Side-chain swaps in an antibody Fv modelled against a Lactobacillus methyltransferase

The target is a methylated-DNA--[protein]-cysteine S-methyltransferase from Lactobacillus, or possibly one domain of it. Enzymes of this family repair DNA by transferring a methyl group from a damaged base to their own cysteine. The site comprises the C-terminal helix, the end of the chain, and the tip of an earlier helix with its following loop.

Target sequence: MMLRGGEAGLVSAEFVAEAEGAASSNRQRDLPRPLKEATAWLEAYFEGRELQRPKLHASGTAFQIAVWDQLLQVPYGQTVTYQDLADRLHTAPRAIGGAVGRNPLALFIPCHRVVGSRGQLTGYAWGLERKQWLLDHERSALVIL

Starting Fv, heavy and light variable domains: VH: EVQLVESGGGLVQPGGSLRLSCAASGFTIKDYGMHWVRQAPGKGLEWVASIALRRGKTSYADSVKGRFTISADTSKNTAYLQMNSLRAEDTAVYYCARVTAYGMDYWGQGTLVTVSS VL: DIQMTQSPSSLSASVGDRVTITCRASQSISSNLAWYQQKPGKAPKLLIYSASSLRSGVPSRFSGSRSGTDFTLTISSLQPEDFATYYCQQNYDLPLTFGQGTKVEIK

This is the structural model for those sequences.
């Protein structure tokens, strides 16, 4: 995973090819506090442990930010539907899908936790196989840890 | 350095009780799953019980449910397994393990419990 | 309960041989499978997690793979220190369950 940010907070988080991640591993030294906290949070996340979320600084339209704020309320191991979010924000599920797909902060803003009304995985910016894996991971971690 | 040290094993008669301890160092048990796994002599591994301290959840294998109780004292960084109504089939080496989504990444050395007349 | 069927129960091989151990889950467990090595009189040690990821400090001759519910541990060139019993374990759901083990003996 590639992380970018500074003293104001974490700006982006993306899934990358493992080779790119390995090449950037030396950037952990002398990192701003939000990046150090984000790295620790990611290690804990994949171990199934929950840490306090680091400071986030995502940029977007007012609507996108409203959608992402709702996503931040979705608990680990749970999901919401596009319709649920559309109802909360007085809009249509298609508009929710657009904002969800523009999430700059994979995992930290949990857009993988948004599903169709029948549990279908419809889309994910980093692929449906990864979305399914993340949902399975969170459900398993709740049971085991 | 992560370490887990079990203690409290021994010889006990059927129907008896023992309390096992798992003293942890090098990490805080509150941040992990703490599990007990047993191995009967010459046999495979069997999961026994778990405690998830952050979620306040305990779980037990059907074979021990109602007889064994897992607990922890975070101030001593120690997990416990209270074993009551012991049976001959409970004879095993008991391991404690730290568990993450990756599996049981650190194990103690084991403590032997022998249930025999 | 998720059953883990491990094979073979034992094998004998020479130093330098390629060794393959298999494990089948009774249902989908995603990639939530770990491989452990246990030497006589000692606790198990985690070798491989998430089906194919090598734990830090584990020699690169060990590898794991997944095909559906079938999982494989491979030792590409067996060494004398690899004499041990190997266990798979699903780390997907409670109760956590192990394969019955594979004893690897060096000729």
């Amino acid at each position: 995973m590639m992380l970018r940010g500074g003293e104001a907070g974490l700006v982006s988080a993306e899934f990358v090819a493992e080779a790119e991640g390995a090449a950037s591993s030396n950037r952990q030294r002398d990192l701003p506090r939000p990046l150090k906290e984000a790295t620790a949070w990611l290690e804990a996340y994949f171990e199934g442990r929950e840490l306090q979320r680091p400071k986030l600084h995502a940029s977007g339209t007012a609507f996108q930010i409203a959608v992402w704020d709702q996503l931040l309320q979705v608990p680990y191991g749970q999901t919401v539907t596009y319709q649920d979010l559309a109802d909360r924000l007085h809009t249509a599920p298609r508009a929710i899908g657009g904002a969800v797909g523009r999430n700059p902060l994979a995992l930290f803003i949990p857009c993988h936790r948004v599903v169709g009304s029948r549990g279908q995985l419809t889309g994910y910016a980093w692929g449906l196989e990864r979305k399914q894996w993340l949902l399975d991971h969170e459900r398993s971690a709740l049971v085991i840890l | 350095e992560v370490q887990l040290v079990e203690s409290g094993g021994g010889l006990v008669q059927p129907g008896g009780s023992l309390r096992l301890s798992c003293a942890a160092s090098g990490f805080t048990i509150k941040d992990y799953g703490m599990h007990w796994v047993r191995q009967a002599p010459g046999k495979g591994l069997e999961w026994v019980a778990s405690i998830a301290l952050r979620r306040g959840k305990t779980s037990y294998a059907d074979s021990v449910k109602g007889r064994f109780t897992i607990s922890a004292d975070t101030s001593k960084n120690t997990a416990y397994l209270q074993m009551n109504s012991l049976r001959a089939e409970d004879t095993a080496v008991y391991y404690c393990a730290r568990v993450t989504a990756y599996g049981m990444d650190y194990w103690g050395q084991g403590t032997l419990v022998t249930v025999s007349s | 309960d998720i059953q883990m069927t491990q094979s073979p129960s034992s094998l004998s091989a020479s130093v330098g041989d390629r060794v393959t151990i298999t494990c089948r889950a009774s249902q989908s467990i995603s990639s939530n499978l770990a491989w452990y090595q246990q030497k006589p009189g000692k606790a198990p040690k985690l070798l491989i997690y998430s089906a194919s990821s090598l734990r830090s400090g584990v020699p690169s001759r060990f590898s794991g793979s997944r095909s559906g519910t079938d999982f494989t541990l491979t030792i590409s060139s067996l060494q004398p220190e690899d004499f041990a019993t190997y266990y798979c374990q699903q780390n997907y759901d409670l109760p956590l369950t192990f394969g019955q083990g594979t004893k690897v003996e060096i000729k």

All structures and outcomes here are computational predictions, and none has been measured experimentally. Numbering is sequential along each chain. Binder residues are labelled heavy or light, and unlabelled residues belong to the target. Each trial alters the running best, initially the starting Fv, and is compared with it.

Trial 1. With light N32M, in CDR-L1, the modelled interaction gets stronger. The asparagine hydrogen-bonds to S140, whereas methionine lies against D136, H137 and S140. A long, flexible side chain can follow the helix surface, and the broader contact probably outweighs the lost bond. The swap enters the running best.

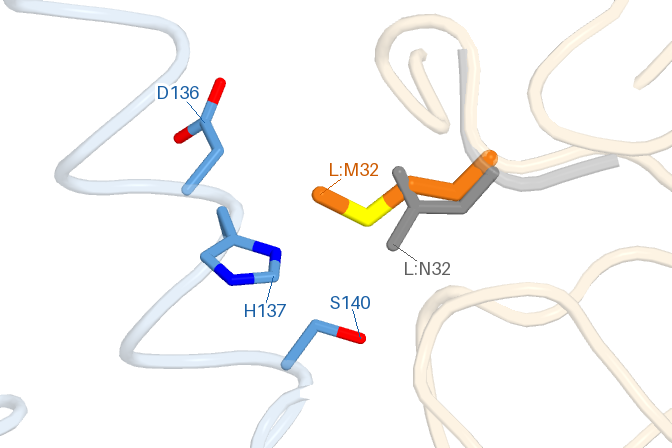
Light N32M beside D136, H137 and S140, with the old side chain gray, the new one orange and target residues blue. The close-ups each come from a single predicted structure, whose polar contacts are dashed; the description keeps to bonds found in a majority of the models.

Trial 2. Light N91L, in CDR-L3, is expected to give a weaker binder. The backbone hydrogen bond from this position to S140 disappears, and leucine rests on I144. Leucine has the same backbone groups as asparagine, so the loss suggests a small shift of the loop, for which the nonpolar contact may not compensate here. The swap is set aside.

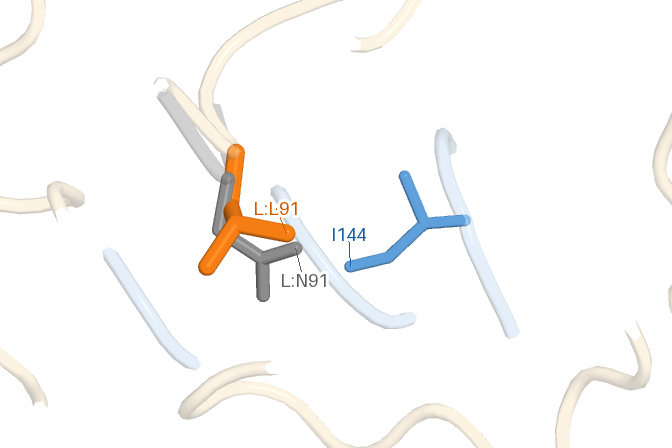
Light N91L near I144, with the old binder laid onto the new pose.

Trial 3. Light S31I, in CDR-L1, leaves predicted binding about the same. Serine hydrogen-bonds to W133, while isoleucine presses against it. Tryptophan offers both a polar NH and a broad nonpolar ring, which may make this an even trade. The running best is unchanged.

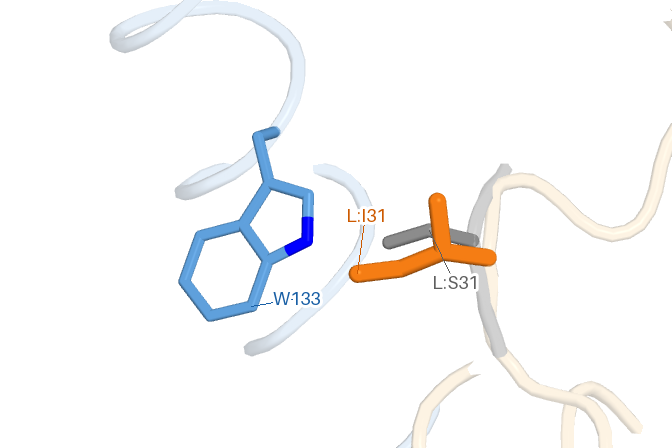
Light S31I next to W133.

Trial 4. Heavy Y102L, in CDR-H3, makes little difference to the modelled interaction. Leucine covers F46 and E47 as tyrosine does, so the ring and hydroxyl appear dispensable. Elsewhere, light M32 gains contact with W133, and heavy H35 loses its hydrogen bond to the I144 backbone. The swap is not adopted here.

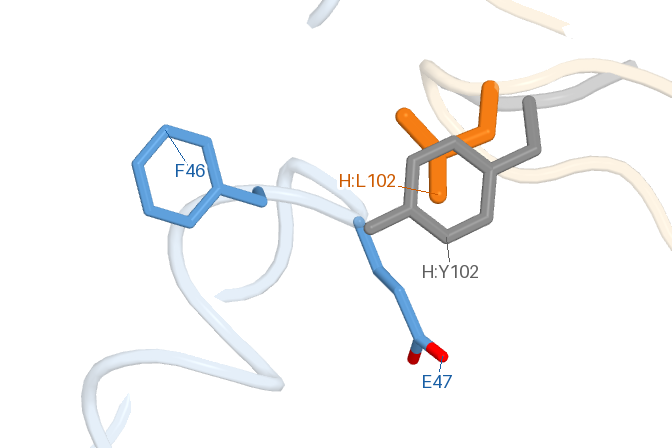
Heavy Y102L with F46 and E47.

Trial 5. Heavy V99S, in CDR-H3, is predicted to destabilize the complex greatly. Valine only grazes I144 and L145, whereas serine contacts I144 and hydrogen-bonds to its backbone. Heavy H35 also gains contact with I144, and heavy A101 with S140. However, heavy A101 loses its backbone bond and packing with E47, and heavy Y32 leaves R49. The hydroxyl may draw CDR-H3 toward the C-terminal helix at the expense of the other side of the site. Valine stays.

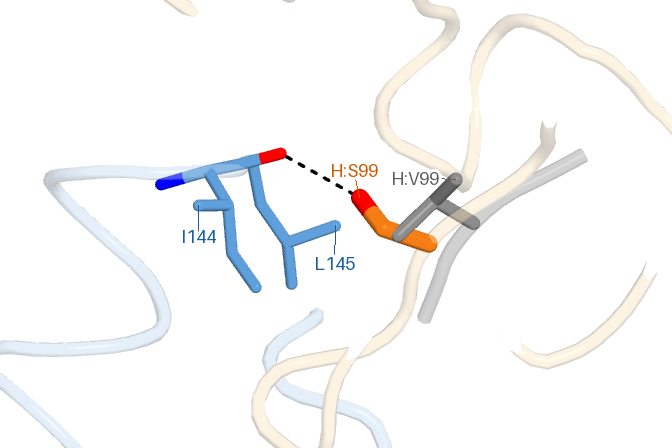
Heavy V99S beside I144 and L145.

Trial 6. After heavy R55Y, in CDR-H2, the Fv is far less likely to bind, by the model. Arginine forms a salt bridge with E50 and lies along L142, but tyrosine merely brushes E50 and L145. Light Y92 also loses its backbone bond to S140. A stiff, neutral ring presumably cannot replace a flexible chain that ends in a positive charge. Arginine is retained.

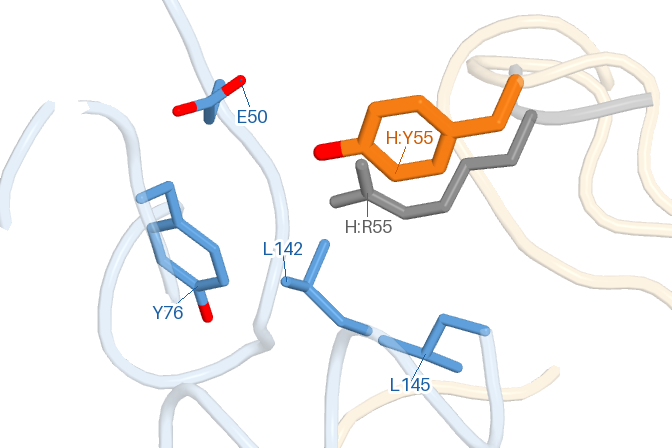
Heavy R55Y among E50, Y76, L142 and L145.

Trial 7. Heavy A101K, in CDR-H3, is expected to make a much weaker binder. Alanine sits against E47, with a hydrogen bond joining their backbones. The lysine variant cannot be placed reliably on the target, so its contacts are unknown. Such a close approach plausibly leaves no room for a long, charged side chain, even beside a glutamate. The swap is dropped.

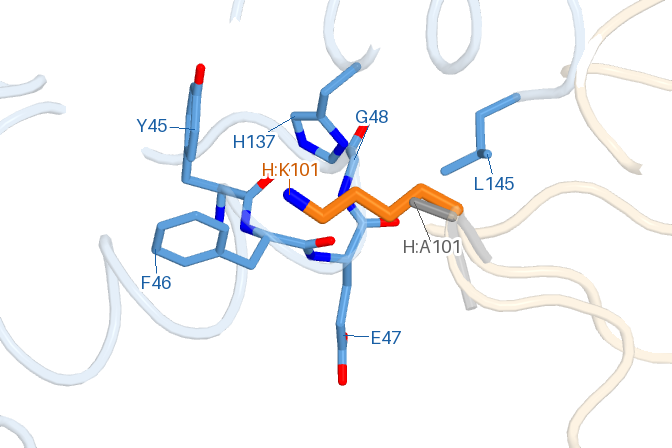
Heavy A101K laid onto the earlier design's pose, with Y45, F46, E47, G48, H137 and L145.

Trial 8. With light L96M, in CDR-L3, the modelled interaction is essentially unchanged. Both side chains meet I144, which seems to accept either of these similarly sized nonpolar partners. The running best keeps leucine.

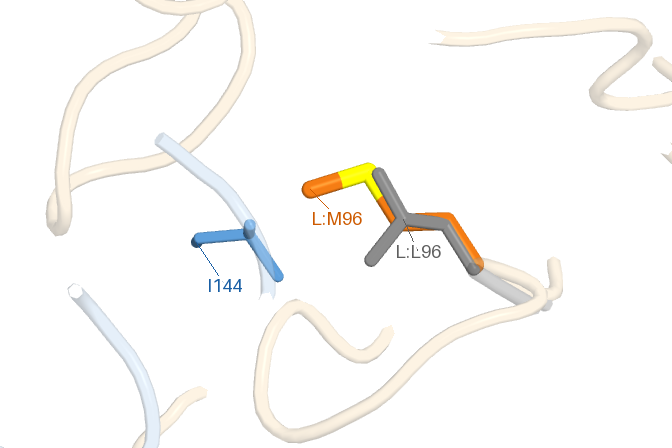
Light L96M against I144.

Trial 9. Heavy T100V, in CDR-H3, is predicted neither to stabilize nor to destabilize the complex appreciably. Valine has nearly the shape of threonine and keeps its contact with E47. Heavy R55 gains a hydrogen bond to the L145 backbone, and heavy A101 reaches A141. Against this, light L94 leaves V143, and heavy D105 comes near the similarly charged E47. These changes may cancel, and threonine remains.

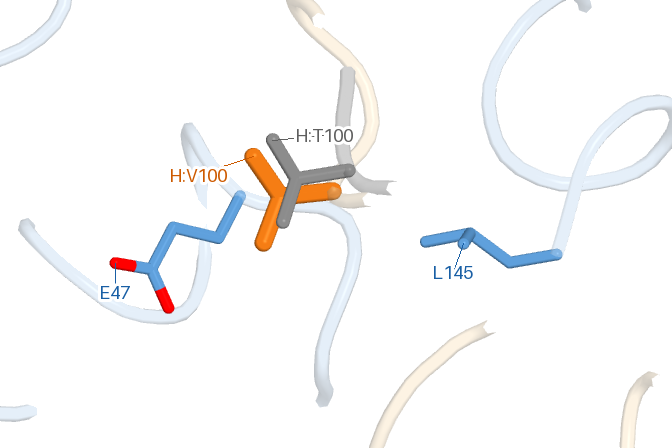
Heavy T100V with E47 and L145.

Trial 10. Heavy Y102L in CDR-H3, light S30N and light S31I in CDR-L1, and light N91L in CDR-L3 are made together, and the modelled interaction gets stronger. Light S30 scarcely reaches W133 or D136, whereas the longer asparagine leans on W133 and hydrogen-bonds to D136. Light I31 trades a hydrogen bond for packing on W133. Light L91 gives up the backbone bond to S140 and meets I144, and heavy L102 still covers F46 and E47. Light Y92 also gains contact with D136.

Singly, heavy Y102L and light S31I are about neutral in the model, and light N91L is unfavorable. Light S30N is not tested alone, so the gain could come from it or from the swaps acting together. All four are carried forward.

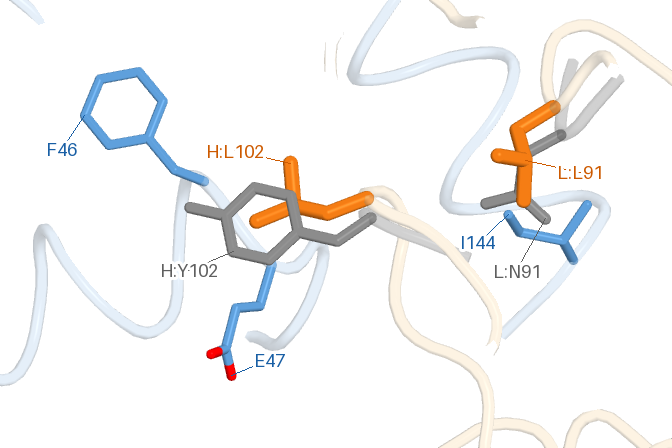
Heavy Y102L and light N91L with F46, E47 and I144.

Trial 11. Heavy G33A, in CDR-H1, leaves the Fv about as likely to bind, by the model. Glycine lies just within reach of I144 and L145, and the added methyl group settles on L145. The contact is apparently tolerated but too small to matter. Glycine is kept.

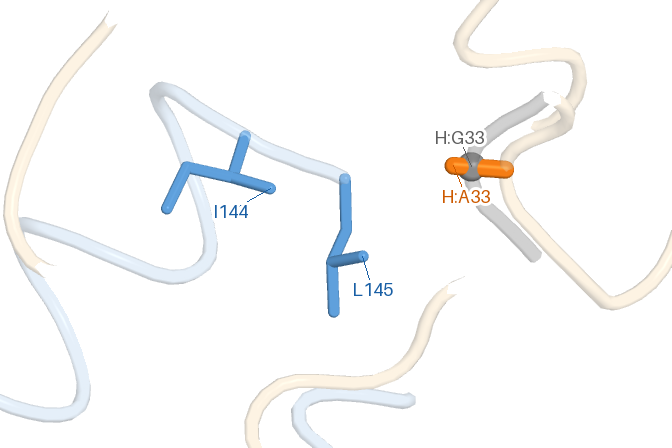
Heavy G33A near I144 and L145.

Trial 12. Light I31P, in CDR-L1, is predicted to destabilize the complex. Proline still touches W133, and light M32 gains contact with S140, but light N30 slips off W133 and light Y92 off D136. Proline restricts the backbone and may reshape the loop enough to displace these neighbors. Isoleucine stays in the running best.

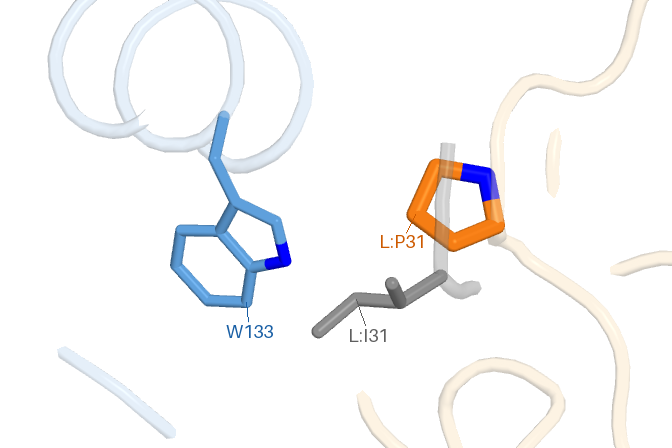
Light I31P beside W133.

Trial 13. For light Y92W, in CDR-L3, the modelled interaction gets weaker. Tryptophan preserves the packing on D136 and R139 and the backbone bond to R139, but loses the backbone bond to S140. Light N30 also parts from W133. The larger ring may crowd the junction between the light-chain loops. Tyrosine is retained.

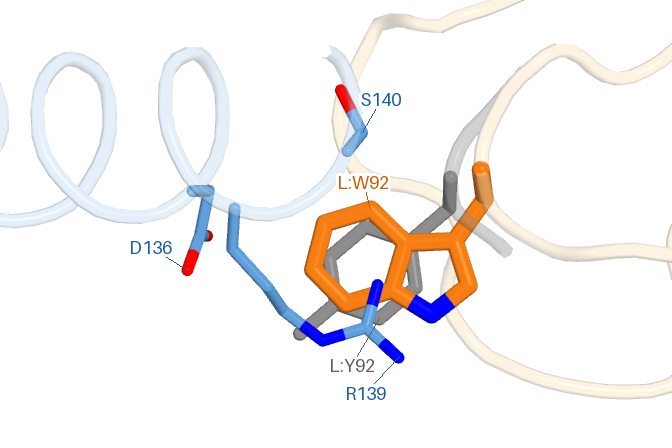
Light Y92W with D136, R139 and S140.

Trial 14. Heavy V99A, in CDR-H3, is expected to give a stronger binder. In the running best, valine now contacts I144, whereas alanine only skims I144 and L145. Heavy A101 gains contact with A141, and light Y92 loses its backbone bond to S140. These contacts do not clearly explain the gain. A smaller side chain may let the loop settle, provided it lacks the hydroxyl that accompanies the large predicted loss with serine. The swap is kept.

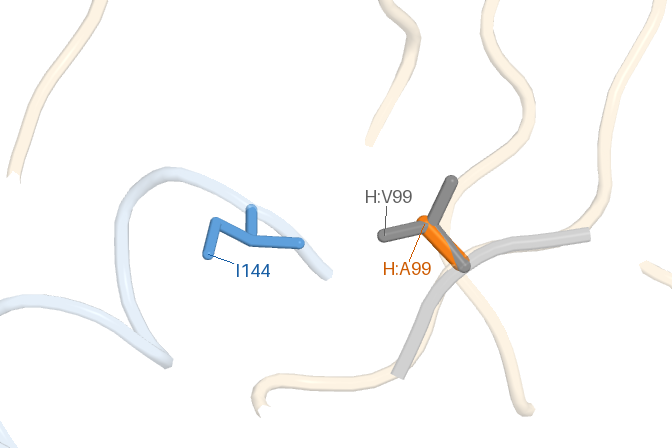
Heavy V99A next to I144.

The overall best is the design from trial 14, which carries heavy V99A and Y102L and light S30N, S31I, N32M and N91L. It is expected to be a much stronger binder than the starting Fv, and its interface is modelled with confidence. In that interface, light L91 makes the backbone bond to S140, and light D93 forms a salt bridge with R139.

Final Fv: VH: EVQLVESGGGLVQPGGSLRLSCAASGFTIKDYGMHWVRQAPGKGLEWVASIALRRGKTSYADSVKGRFTISADTSKNTAYLQMNSLRAEDTAVYYCARATALGMDYWGQGTLVTVSS VL: DIQMTQSPSSLSASVGDRVTITCRASQSINIMLAWYQQKPGKAPKLLIYSASSLRSGVPSRFSGSRSGTDFTLTISSLQPEDFATYYCQQLYDLPLTFGQGTKVEIK

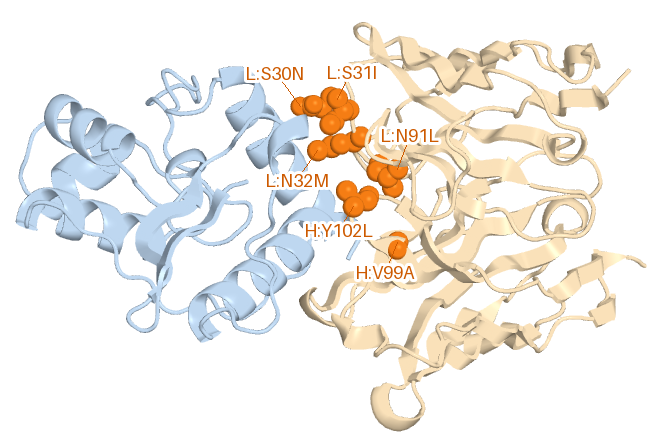
The whole final complex, with the target pale blue, the binder pale orange and side chains that differ from the start as orange spheres.

Around F46 to E50, the predictions favor arginine at heavy 55 to pair with E50, and alanine at heavy 101, whose backbone bonds to E47. Either leucine or tyrosine at heavy 102 can cover F46. Along the C-terminal helix, they favor methionine at light 32 and tyrosine at light 92. Asparagine at light 30 and isoleucine at light 31 meet W133, although they and leucine at light 91 are favored only as part of a combination. Near I144, the preference is for a small nonpolar residue at heavy 99, with leucine or methionine at light 96.

The predictions disfavor serine at heavy 99, lysine at heavy 101, tyrosine at heavy 55, proline at light 31, tryptophan at light 92, and light N91L on its own. A new hydrogen bond or a larger side chain is a poor bargain in these models when neighboring contacts are lost with it.